Study Notes: Redesigning a Minibinder Against a Histone Acetyltransferase

The target is a histone acetyltransferase; the sequence shown may be only one domain of it. The binder is a small helical protein of 82 residues. The site poses a mixed chemical problem. Its greasy surface includes Phe43, Leu82, Trp115, Phe119, Ala122, Leu125 and Leu126, while charged or polar residues such as Glu78, Gln85, Glu88, Glu89, Arg90 and Lys128 lie among and around them. A binder must cover the first group without leaving the second short of partners.

Target sequence: MKVNIADLHPTQLYLSEKKLQDIQMLYQSAETNQVDPISILAFGDCLLITDGHHRAYQALLAGRDTISAEWDRDGGDELYHLYAQACEERKIYSVFDLEDRILAQDGYEAKWYNWCDGFNQAATLLLKR

Starting binder sequence: MPRDWLDYVDLDAIRRAFSPATLRHLLRSLEENGDDTSVFEEFLRRVGSEDAEPYRRAFKWLVRNGMRRQAKAILERLIEEG

In silico complex, binder last:
Amino acid sequence: MKVNIADLHPTQLYLSEKKLQDIQMLYQSAETNQVDPISILAFGDCLLITDGHHRAYQALLAGRDTISAEWDRDGGDELYHLYAQACEERKIYSVFDLEDRILAQDGYEAKWYNWCDGFNQAATLLLKR
Amino acid sequence: MPRDWLDYVDLDAIRRAFSPATLRHLLRSLEENGDDTSVFEEFLRRVGSEDAEPYRRAFKWLVRNGMRRQAKAILERLIEEG
């Protein structure tokens, strides 16, 4: 299905410049049918991105209003709500708000992966099994 | 927009690890010190049973990593029925 990019809410604090560069080639070549659908989760009035932040950001830069999406079927719903709140604590409400959050790959690994590891450990200790 | 993520928190398990008085002190230390979490962290280090250690680690991580409001919300929910 197609969704409006403006309706997407991030669940990542950062983007990788390298990952963005890899996806940019597909949009420049006009072979957008080779870009896999992003994964989303309904939450209130928002669609949370559960996979595909880099694809959504590149579609936005390419001037698109919509992106192909599919519902996330594998769960983890409670964690994505908290990831979305982490974004909101930093004033990240839309895909556009990630423009100042792009890191070189080594910074992306050091900041984003490390934050996720710490967060997942804390959440595992607090959440119902 | 309803965001009742607290339904996923194991509140009963946390209540068993901390006394009600301890939970109130922890909440007060966050409320009374603004963005400075050092008082909260010092109380946290000293309170609870051995069974509380996982929750102490989790609360400490939250306040140090930009999730202070979420730590506060958990404490508020724990106290509401205690």

In the starting model, the binder's Trp5 and Trp61 cover greasy surface, Arg69 forms a salt bridge with the target's Glu89, and the backbone near Asp7 to Asp10 bonds with the end of the target chain. Each design below changes the incumbent, the best design so far, and replaces it only by ranking higher. Structures and outcomes alike are computed, not measured: treat every effect on binding as a model's reasonable guess.

1. Problem: W5M changes a residue in the binder's first helix. Trp5 packs against the target's Leu82 and Gln85 and also hydrogen-bonds to Gln85. Can methionine take over?

Solution: The design ranks far lower, and the starting binder remains the incumbent. The model finds no reliable placement for Met5. A likely reason is that methionine, though greasy, lacks both the broad aromatic surface and the hydrogen-bonding group of tryptophan.

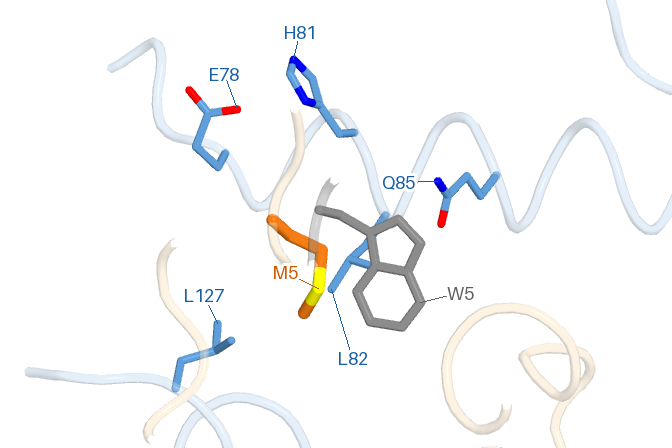
Close-up of W5M, with the old side chain gray, the new one orange, and the target's Glu78, His81, Leu82, Gln85 and Leu127 blue. Only one of the repeated predictions is pictured each time, with dashes for its possible hydrogen bonds; the text goes by what most predictions agree on, which may be fewer bonds.

2. Problem: D7N + M67F pairs a mutation in the first helix with one in the loop before the last helix. Asp7 bonds through its backbone to the target's Lys128; Met67 packs on Ala86 and Trp115. What do an amide at 7 and an aromatic ring at 67 do?

Solution: Together they are expected to hurt badly, so the incumbent stays. Neither new residue has a dependable modelled position. Losing a negative charge near Lys128 may contribute, but the pair cannot be separated.

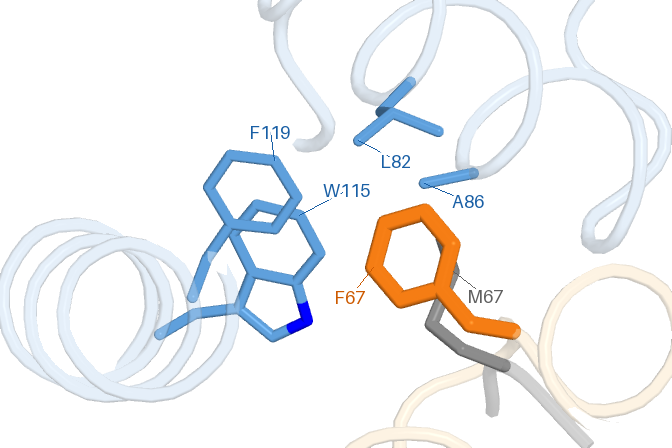
Close-up of M67F, with the target's Leu82, Ala86, Trp115 and Phe119 drawn.

3. Problem: M67Q revisits the loop residue that packs on the target's Ala86 and Trp115, this time alone. How does a polar side chain of similar length fare there?

Solution: The modelled interface improves, and M67Q becomes the incumbent. Gln67 still packs on Ala86 and Trp115, adds Phe119, and hydrogen-bonds to Glu89 and Arg90. Elsewhere, Trp5 gains His81, Leu62 gains Phe119, and the Gly66 backbone bonds to Arg90. In exchange, the Asn65 backbone bond to Arg90, the Arg69 salt bridge with Glu89 and the Gln70 bond to Glu89 disappear. Glutamine probably suits this spot because it can pack and hydrogen-bond at once.

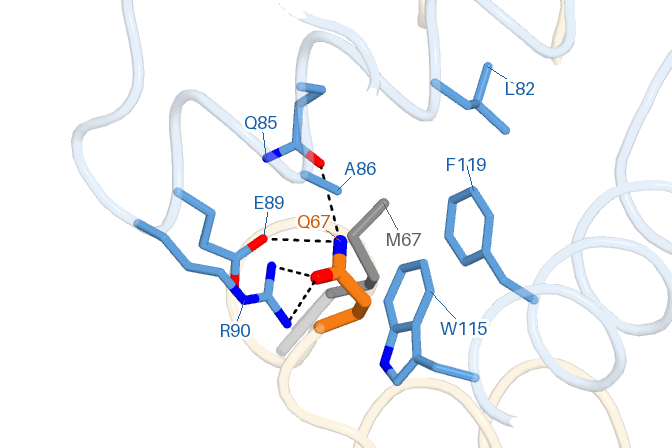
Close-up of M67Q, with the target's Leu82, Gln85, Ala86, Glu89, Arg90, Trp115 and Phe119 drawn.

4. Problem: P54W acts in the binder's fifth helix, where Pro54 packs on the target's Leu125. Does a much larger aromatic side chain make more of that greasy neighbor?

Solution: By the score, this design is greatly inferior, and the incumbent is unchanged. No believable pose emerges for Trp54. Perhaps the space beside Leu125 cannot take so much extra bulk.

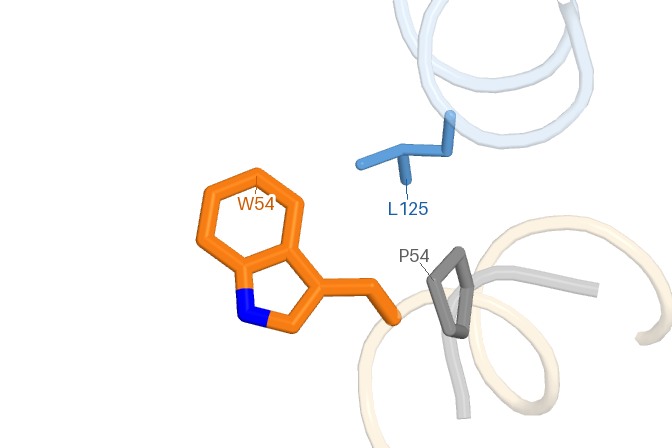
Close-up of P54W, with the target's Leu125 drawn.

5. Problem: Y8G strips a whole side chain from the first helix. Tyr8 packs on the target's Glu78 and His81, and its backbone bonds with the backbone of Lys128. What remains with glycine?

Solution: The modelled interaction gets much weaker, and Tyr8 stays in the incumbent. The model does not place Gly8 with any confidence. One plausible cause is the loss of the ring's packing surface, with nothing else changed to make up for it.

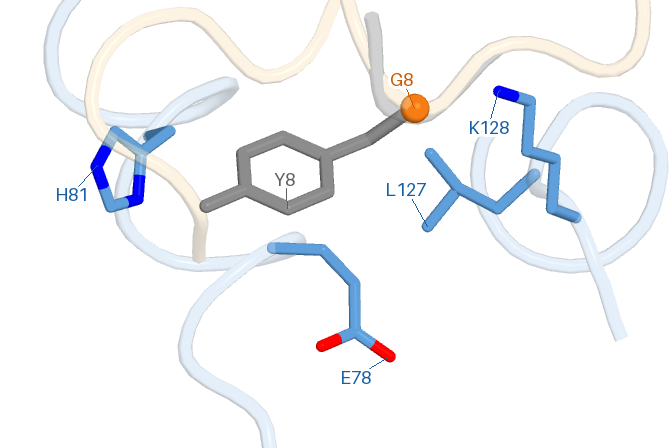
Close-up of Y8G, the variant laid onto the earlier design's pose, with the target's Glu78, His81, Leu127 and Lys128 drawn.

6. Problem: K72A lies in the last helix, at a lysine with no lasting contact to the target. Is a residue that touches nothing free to change?

Solution: This design ranks far lower, and Lys72 is kept. Ala72 now packs on the target's Gln85, but the binder as a whole sits differently. The contacts do not explain why removing this lysine shifts the pose; they show only that a new local contact is no guarantee of a better design.

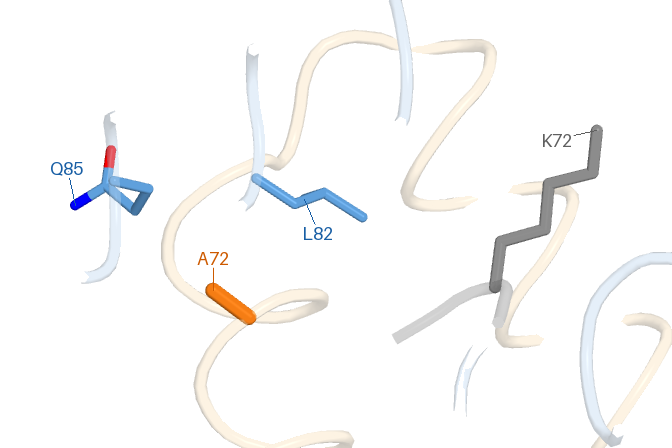
Close-up of K72A, the old binder laid onto the new pose, with the target's Leu82 and Gln85 drawn.

7. Problem: D4G + R68K changes two residues at the edge of the interface. Asp4, in the first helix, only grazes the target's Phe43; Arg68, in the last helix, only grazes Glu89. Do such light contacts matter?

Solution: The modelled interface deteriorates sharply, and neither mutation is carried forward. Gly4 now lightly brushes Leu82 and Gln85, while Lys68 has no lasting contact. Pro2 gains Ala84 and Glu88, and Arg3 gains Phe43, but Trp5 loses His81 and Gln85, and the Asp7 backbone loses its bond to Lys128. The weakened hold of Trp5 may account for much of the drop, though which mutation causes it is unclear.

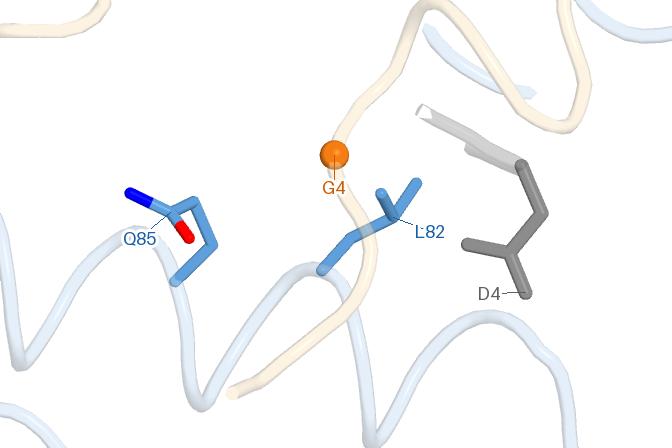
Close-up of D4G, the old binder laid onto the new pose, with the target's Leu82 and Gln85 drawn.

8. Problem: M1S changes the first residue of the chain, where Met1 packs on the target's Glu88. Can a small polar residue serve as well?

Solution: It is expected to hurt a great deal, so Met1 stays. Ser1 makes no lasting contact, and Gln70 loses its hydrogen bond to Gln85. Serine is probably too short to cover the surface that methionine reaches.

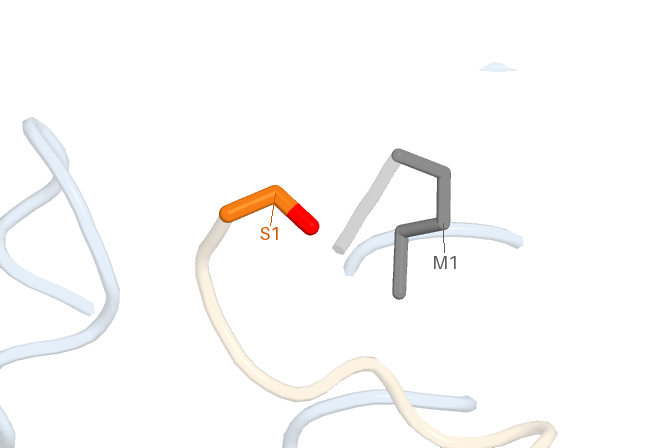
Close-up of M1S, the old binder laid onto the new pose, with no target residue close enough to be drawn.

9. Problem: R57Y + Q67I joins a fifth-helix mutation to one in the loop. Arg57 only skims the target's Leu125. Gln67 packs on Ala86, Trp115 and Phe119 and hydrogen-bonds to Glu89 and Arg90. How does a purely greasy residue at 67 do in this company?

Solution: The pair is far inferior by the score, leaving the incumbent in place. The model commits to no position for either residue. Isoleucine cannot replace the hydrogen bonds of glutamine, which may be part of the trouble, but Tyr57 could share the blame.

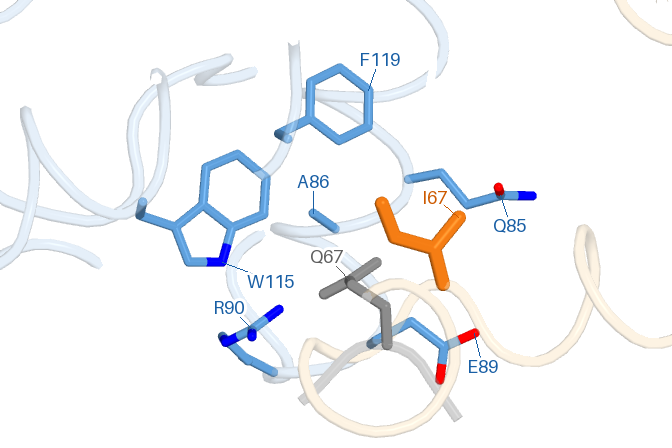
Close-up of Q67I, with the target's Gln85, Ala86, Glu89, Arg90, Trp115 and Phe119 drawn.

10. Problem: P2N + V9I touches two loop positions near the start of the chain. Pro2 has no lasting contact, and Val9 lightly meets the target's Leu126, Leu127 and Lys128. What do an amide at 2 and one extra carbon at 9 change?

Solution: The modelled interaction gets stronger, and both mutations join the incumbent. Asn2 packs on Phe43, Ile9 packs firmly on Leu126, and the Asn65 backbone regains its bond to Arg90. The larger greasy side chain of isoleucine plausibly fits Leu126 better, though the gain belongs to the pair.

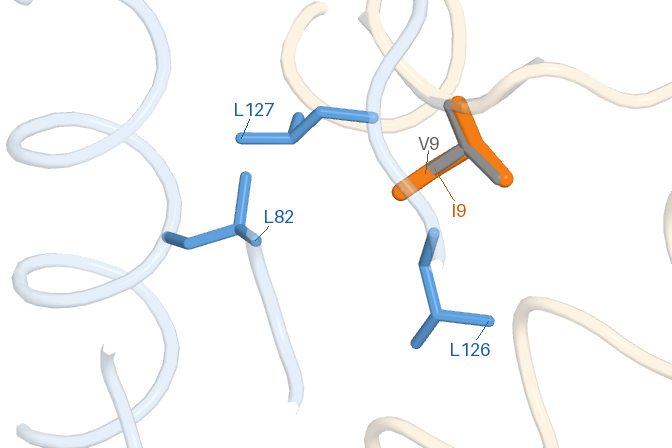
Close-up of V9I, with the target's Leu82, Leu126 and Leu127 drawn.

11. Problem: Y8G + D12E tries glycine at 8 again, now in an incumbent carrying Asn2, Ile9 and Gln67. Tyr8 packs on the target's Glu78 and His81 and shares a backbone bond with Lys128; Asp12, in the second helix, has no lasting contact. Does the new setting matter?

Solution: This design ranks higher and becomes the incumbent. Gly8 keeps the backbone bond but gives up the ring's packing, and Glu12 still touches nothing. Met1, Asp4 and Trp5 all gain packing on Phe43, while Asn2 loses it. That added cover over Phe43 may outweigh the missing ring. Whether D12E or the altered background makes glycine acceptable cannot be told.

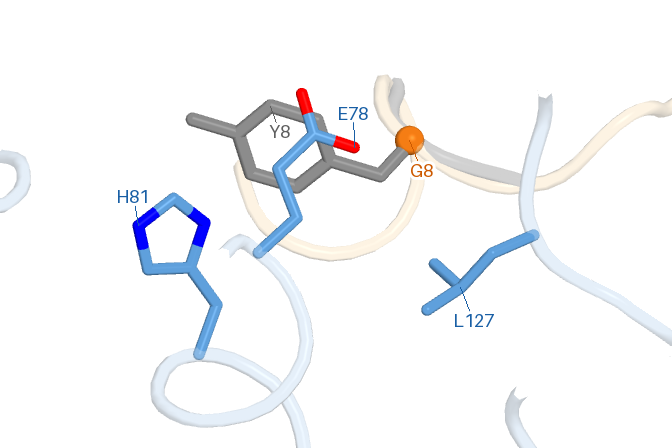
Close-up of Y8G, with the target's Glu78, His81 and Leu127 drawn.

12. Problem: L27A + A58T combines a third-helix residue that has no lasting target contact with a fifth-helix residue that packs on the target's Ala122, Leu125 and Leu126. What follows from trimming one and enlarging the other?

Solution: The modelled interface becomes far worse, and the incumbent holds. Thr58 keeps all three of its neighbors, and Ala27 still touches nothing, but Trp61 loses its packing on Ala122. Threonine brings a polar group into greasy surroundings, which may hurt, yet L27A could matter just as much.

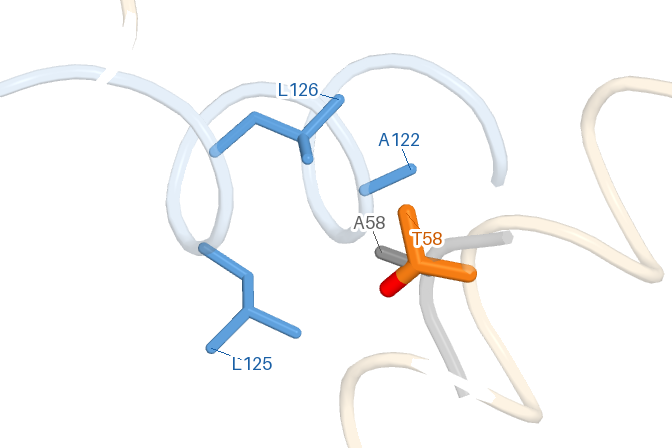
Close-up of A58T, with the target's Ala122, Leu125 and Leu126 drawn.

13. Problem: D4A tests Asp4 on its own, now that it packs on the target's Phe43. Is a small, uncharged side chain enough?

Solution: The modelled interaction gets much weaker, and Asp4 is retained. Ala4 has no lasting contact, and Gln67 also loses its hydrogen bond to Gln85. Alanine is probably too small to keep the contact with Phe43.

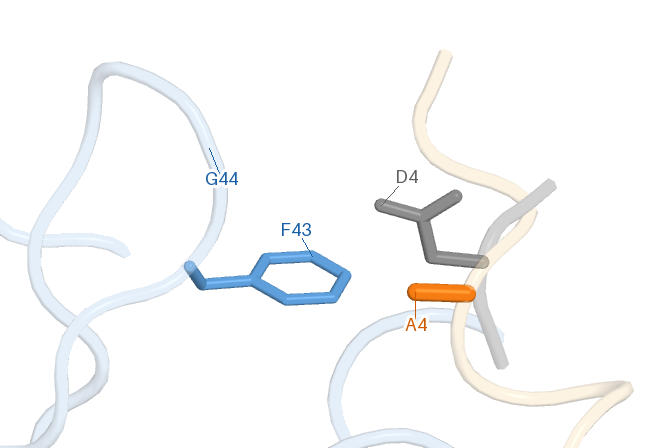
Close-up of D4A, with the target's Phe43 and Gly44 drawn.

14. Problem: R69K swaps one positively charged residue for another in the last helix. Arg69 packs on the target's Glu89 and bonds to it through its backbone. Does the exact basic side chain matter?

Solution: The two designs rank about level, so the incumbent is not replaced. Lys69 keeps both the packing and the backbone bond. This fits simple chemistry: either side chain offers a positive charge beside a negative one.

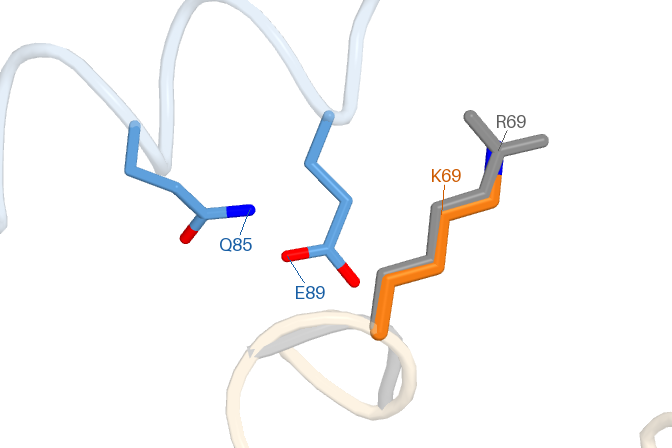
Close-up of R69K, with the target's Gln85 and Glu89 drawn.

15. Problem: G8M + D10S alters the stretch beside the end of the target chain. Gly8 shares a backbone bond with Lys128; Asp10 does so with Leu126 and also packs on Lys128. What do a long greasy side chain at 8 and a neutral one at 10 bring?

Solution: The pair ranks far lower and is dropped. Both backbone bonds survive, Ser10 still packs on Lys128, and Met8 gains Leu127. However, Met1 loses Glu88 and Trp5 loses Phe43. Serine also removes a negative charge beside Lys128, a possible cost, but the two mutations cannot be judged apart.

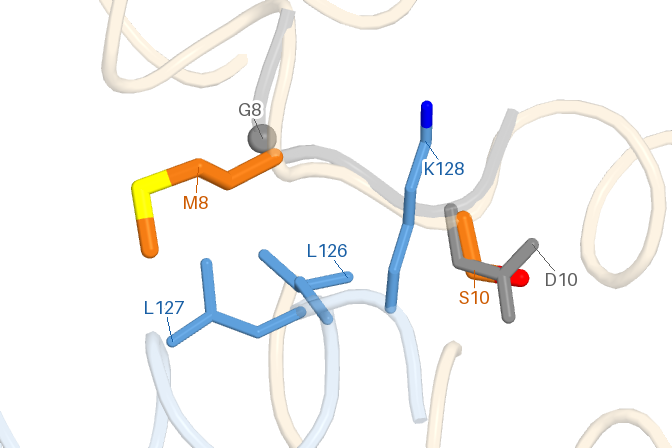
Close-up of G8M + D10S, the old binder laid onto the new pose, with the target's Leu126, Leu127 and Lys128 drawn.

16. Problem: A58V + R69E changes two positions seen before. Ala58 packs on the target's Ala122, Leu125 and Leu126; Arg69 packs on Glu89 and bonds to it through its backbone. How do more bulk at 58 and a reversed charge at 69 fare?

Solution: The combination is expected to hurt severely, and the incumbent survives. Neither residue settles into a credible position. Glu69 would put like charges together at Glu89, a likely problem, though Val58 may add its own.

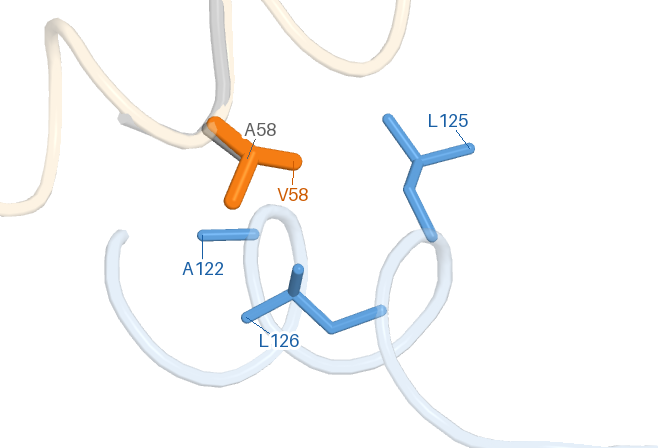
Close-up of A58V, with the target's Ala122, Leu125 and Leu126 drawn.

17. Problem: I14N + Q67W pairs a second-helix residue that just reaches the target's Leu126 with the loop glutamine, which hydrogen-bonds to Gln85, Glu89 and Arg90 and packs on Ala86, Trp115 and Phe119. Can a large aromatic ring replace that amide?

Solution: By the score, the pair is much inferior, and neither mutation is kept. The model gives no firm position for Asn14 or Trp67. Tryptophan has less hydrogen-bonding capacity than glutamine, which may matter among these polar partners, but I14N clouds the verdict.

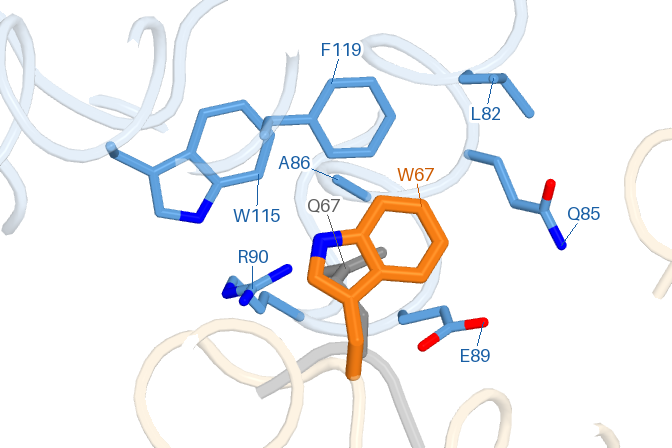
Close-up of Q67W, with the target's Leu82, Gln85, Ala86, Glu89, Arg90, Trp115 and Phe119 drawn.

The best design overall is therefore the incumbent from problem 11, which carries P2N + Y8G + V9I + D12E + M67Q. It ranks far above the starting binder, and its predicted interface is a confident one.

Final binder sequence: MNRDWLDGIDLEAIRRAFSPATLRHLLRSLEENGDDTSVFEEFLRRVGSEDAEPYRRAFKWLVRNGQRRQAKAILERLIEEG

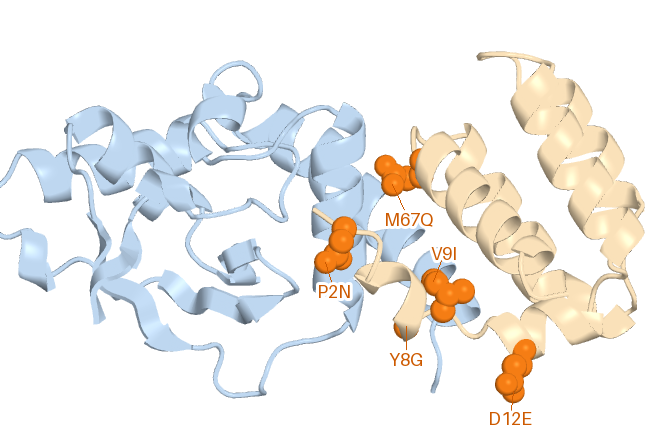
The whole final complex, with the target pale blue, the binder pale orange, and the side chains that differ from the start shown as orange spheres.

What this target wants from a binder

The predictions favor a binder that covers the greasy surface while answering the charges around it. At position 5, tryptophan spans Phe43, His81, Leu82 and Gln85, and methionine is a poor substitute. Met1 and Asp4 support it around Phe43; shortening either one alone is costly in the model. Trp61, never varied here, covers Trp115, Gly118, Phe119 and Ala122.

Position 67 favors a side chain that packs and hydrogen-bonds. Glutamine clearly outranks methionine, while phenylalanine, isoleucine and tryptophan all appear in failed designs, each with a second mutation. Position 69 accepts arginine or lysine beside Glu89; glutamate looks unwise, though it was tried only alongside A58V.

Near Leu125 and Leu126, compact residues seem best. Pro54 should not become tryptophan, and Ala58 is safest left alone, although threonine and valine there were never tested singly. Isoleucine at 9 suits Leu126, with the credit shared with P2N.

Along the end of the target chain, backbone bonds from Asp7, Gly8 and Asp10 deserve protection. Glycine at 8 depends on context: it fails alone in an earlier background and succeeds later beside D12E. Finally, avoid assuming that a residue without contacts is free to change, since K72A shifts the whole modelled pose.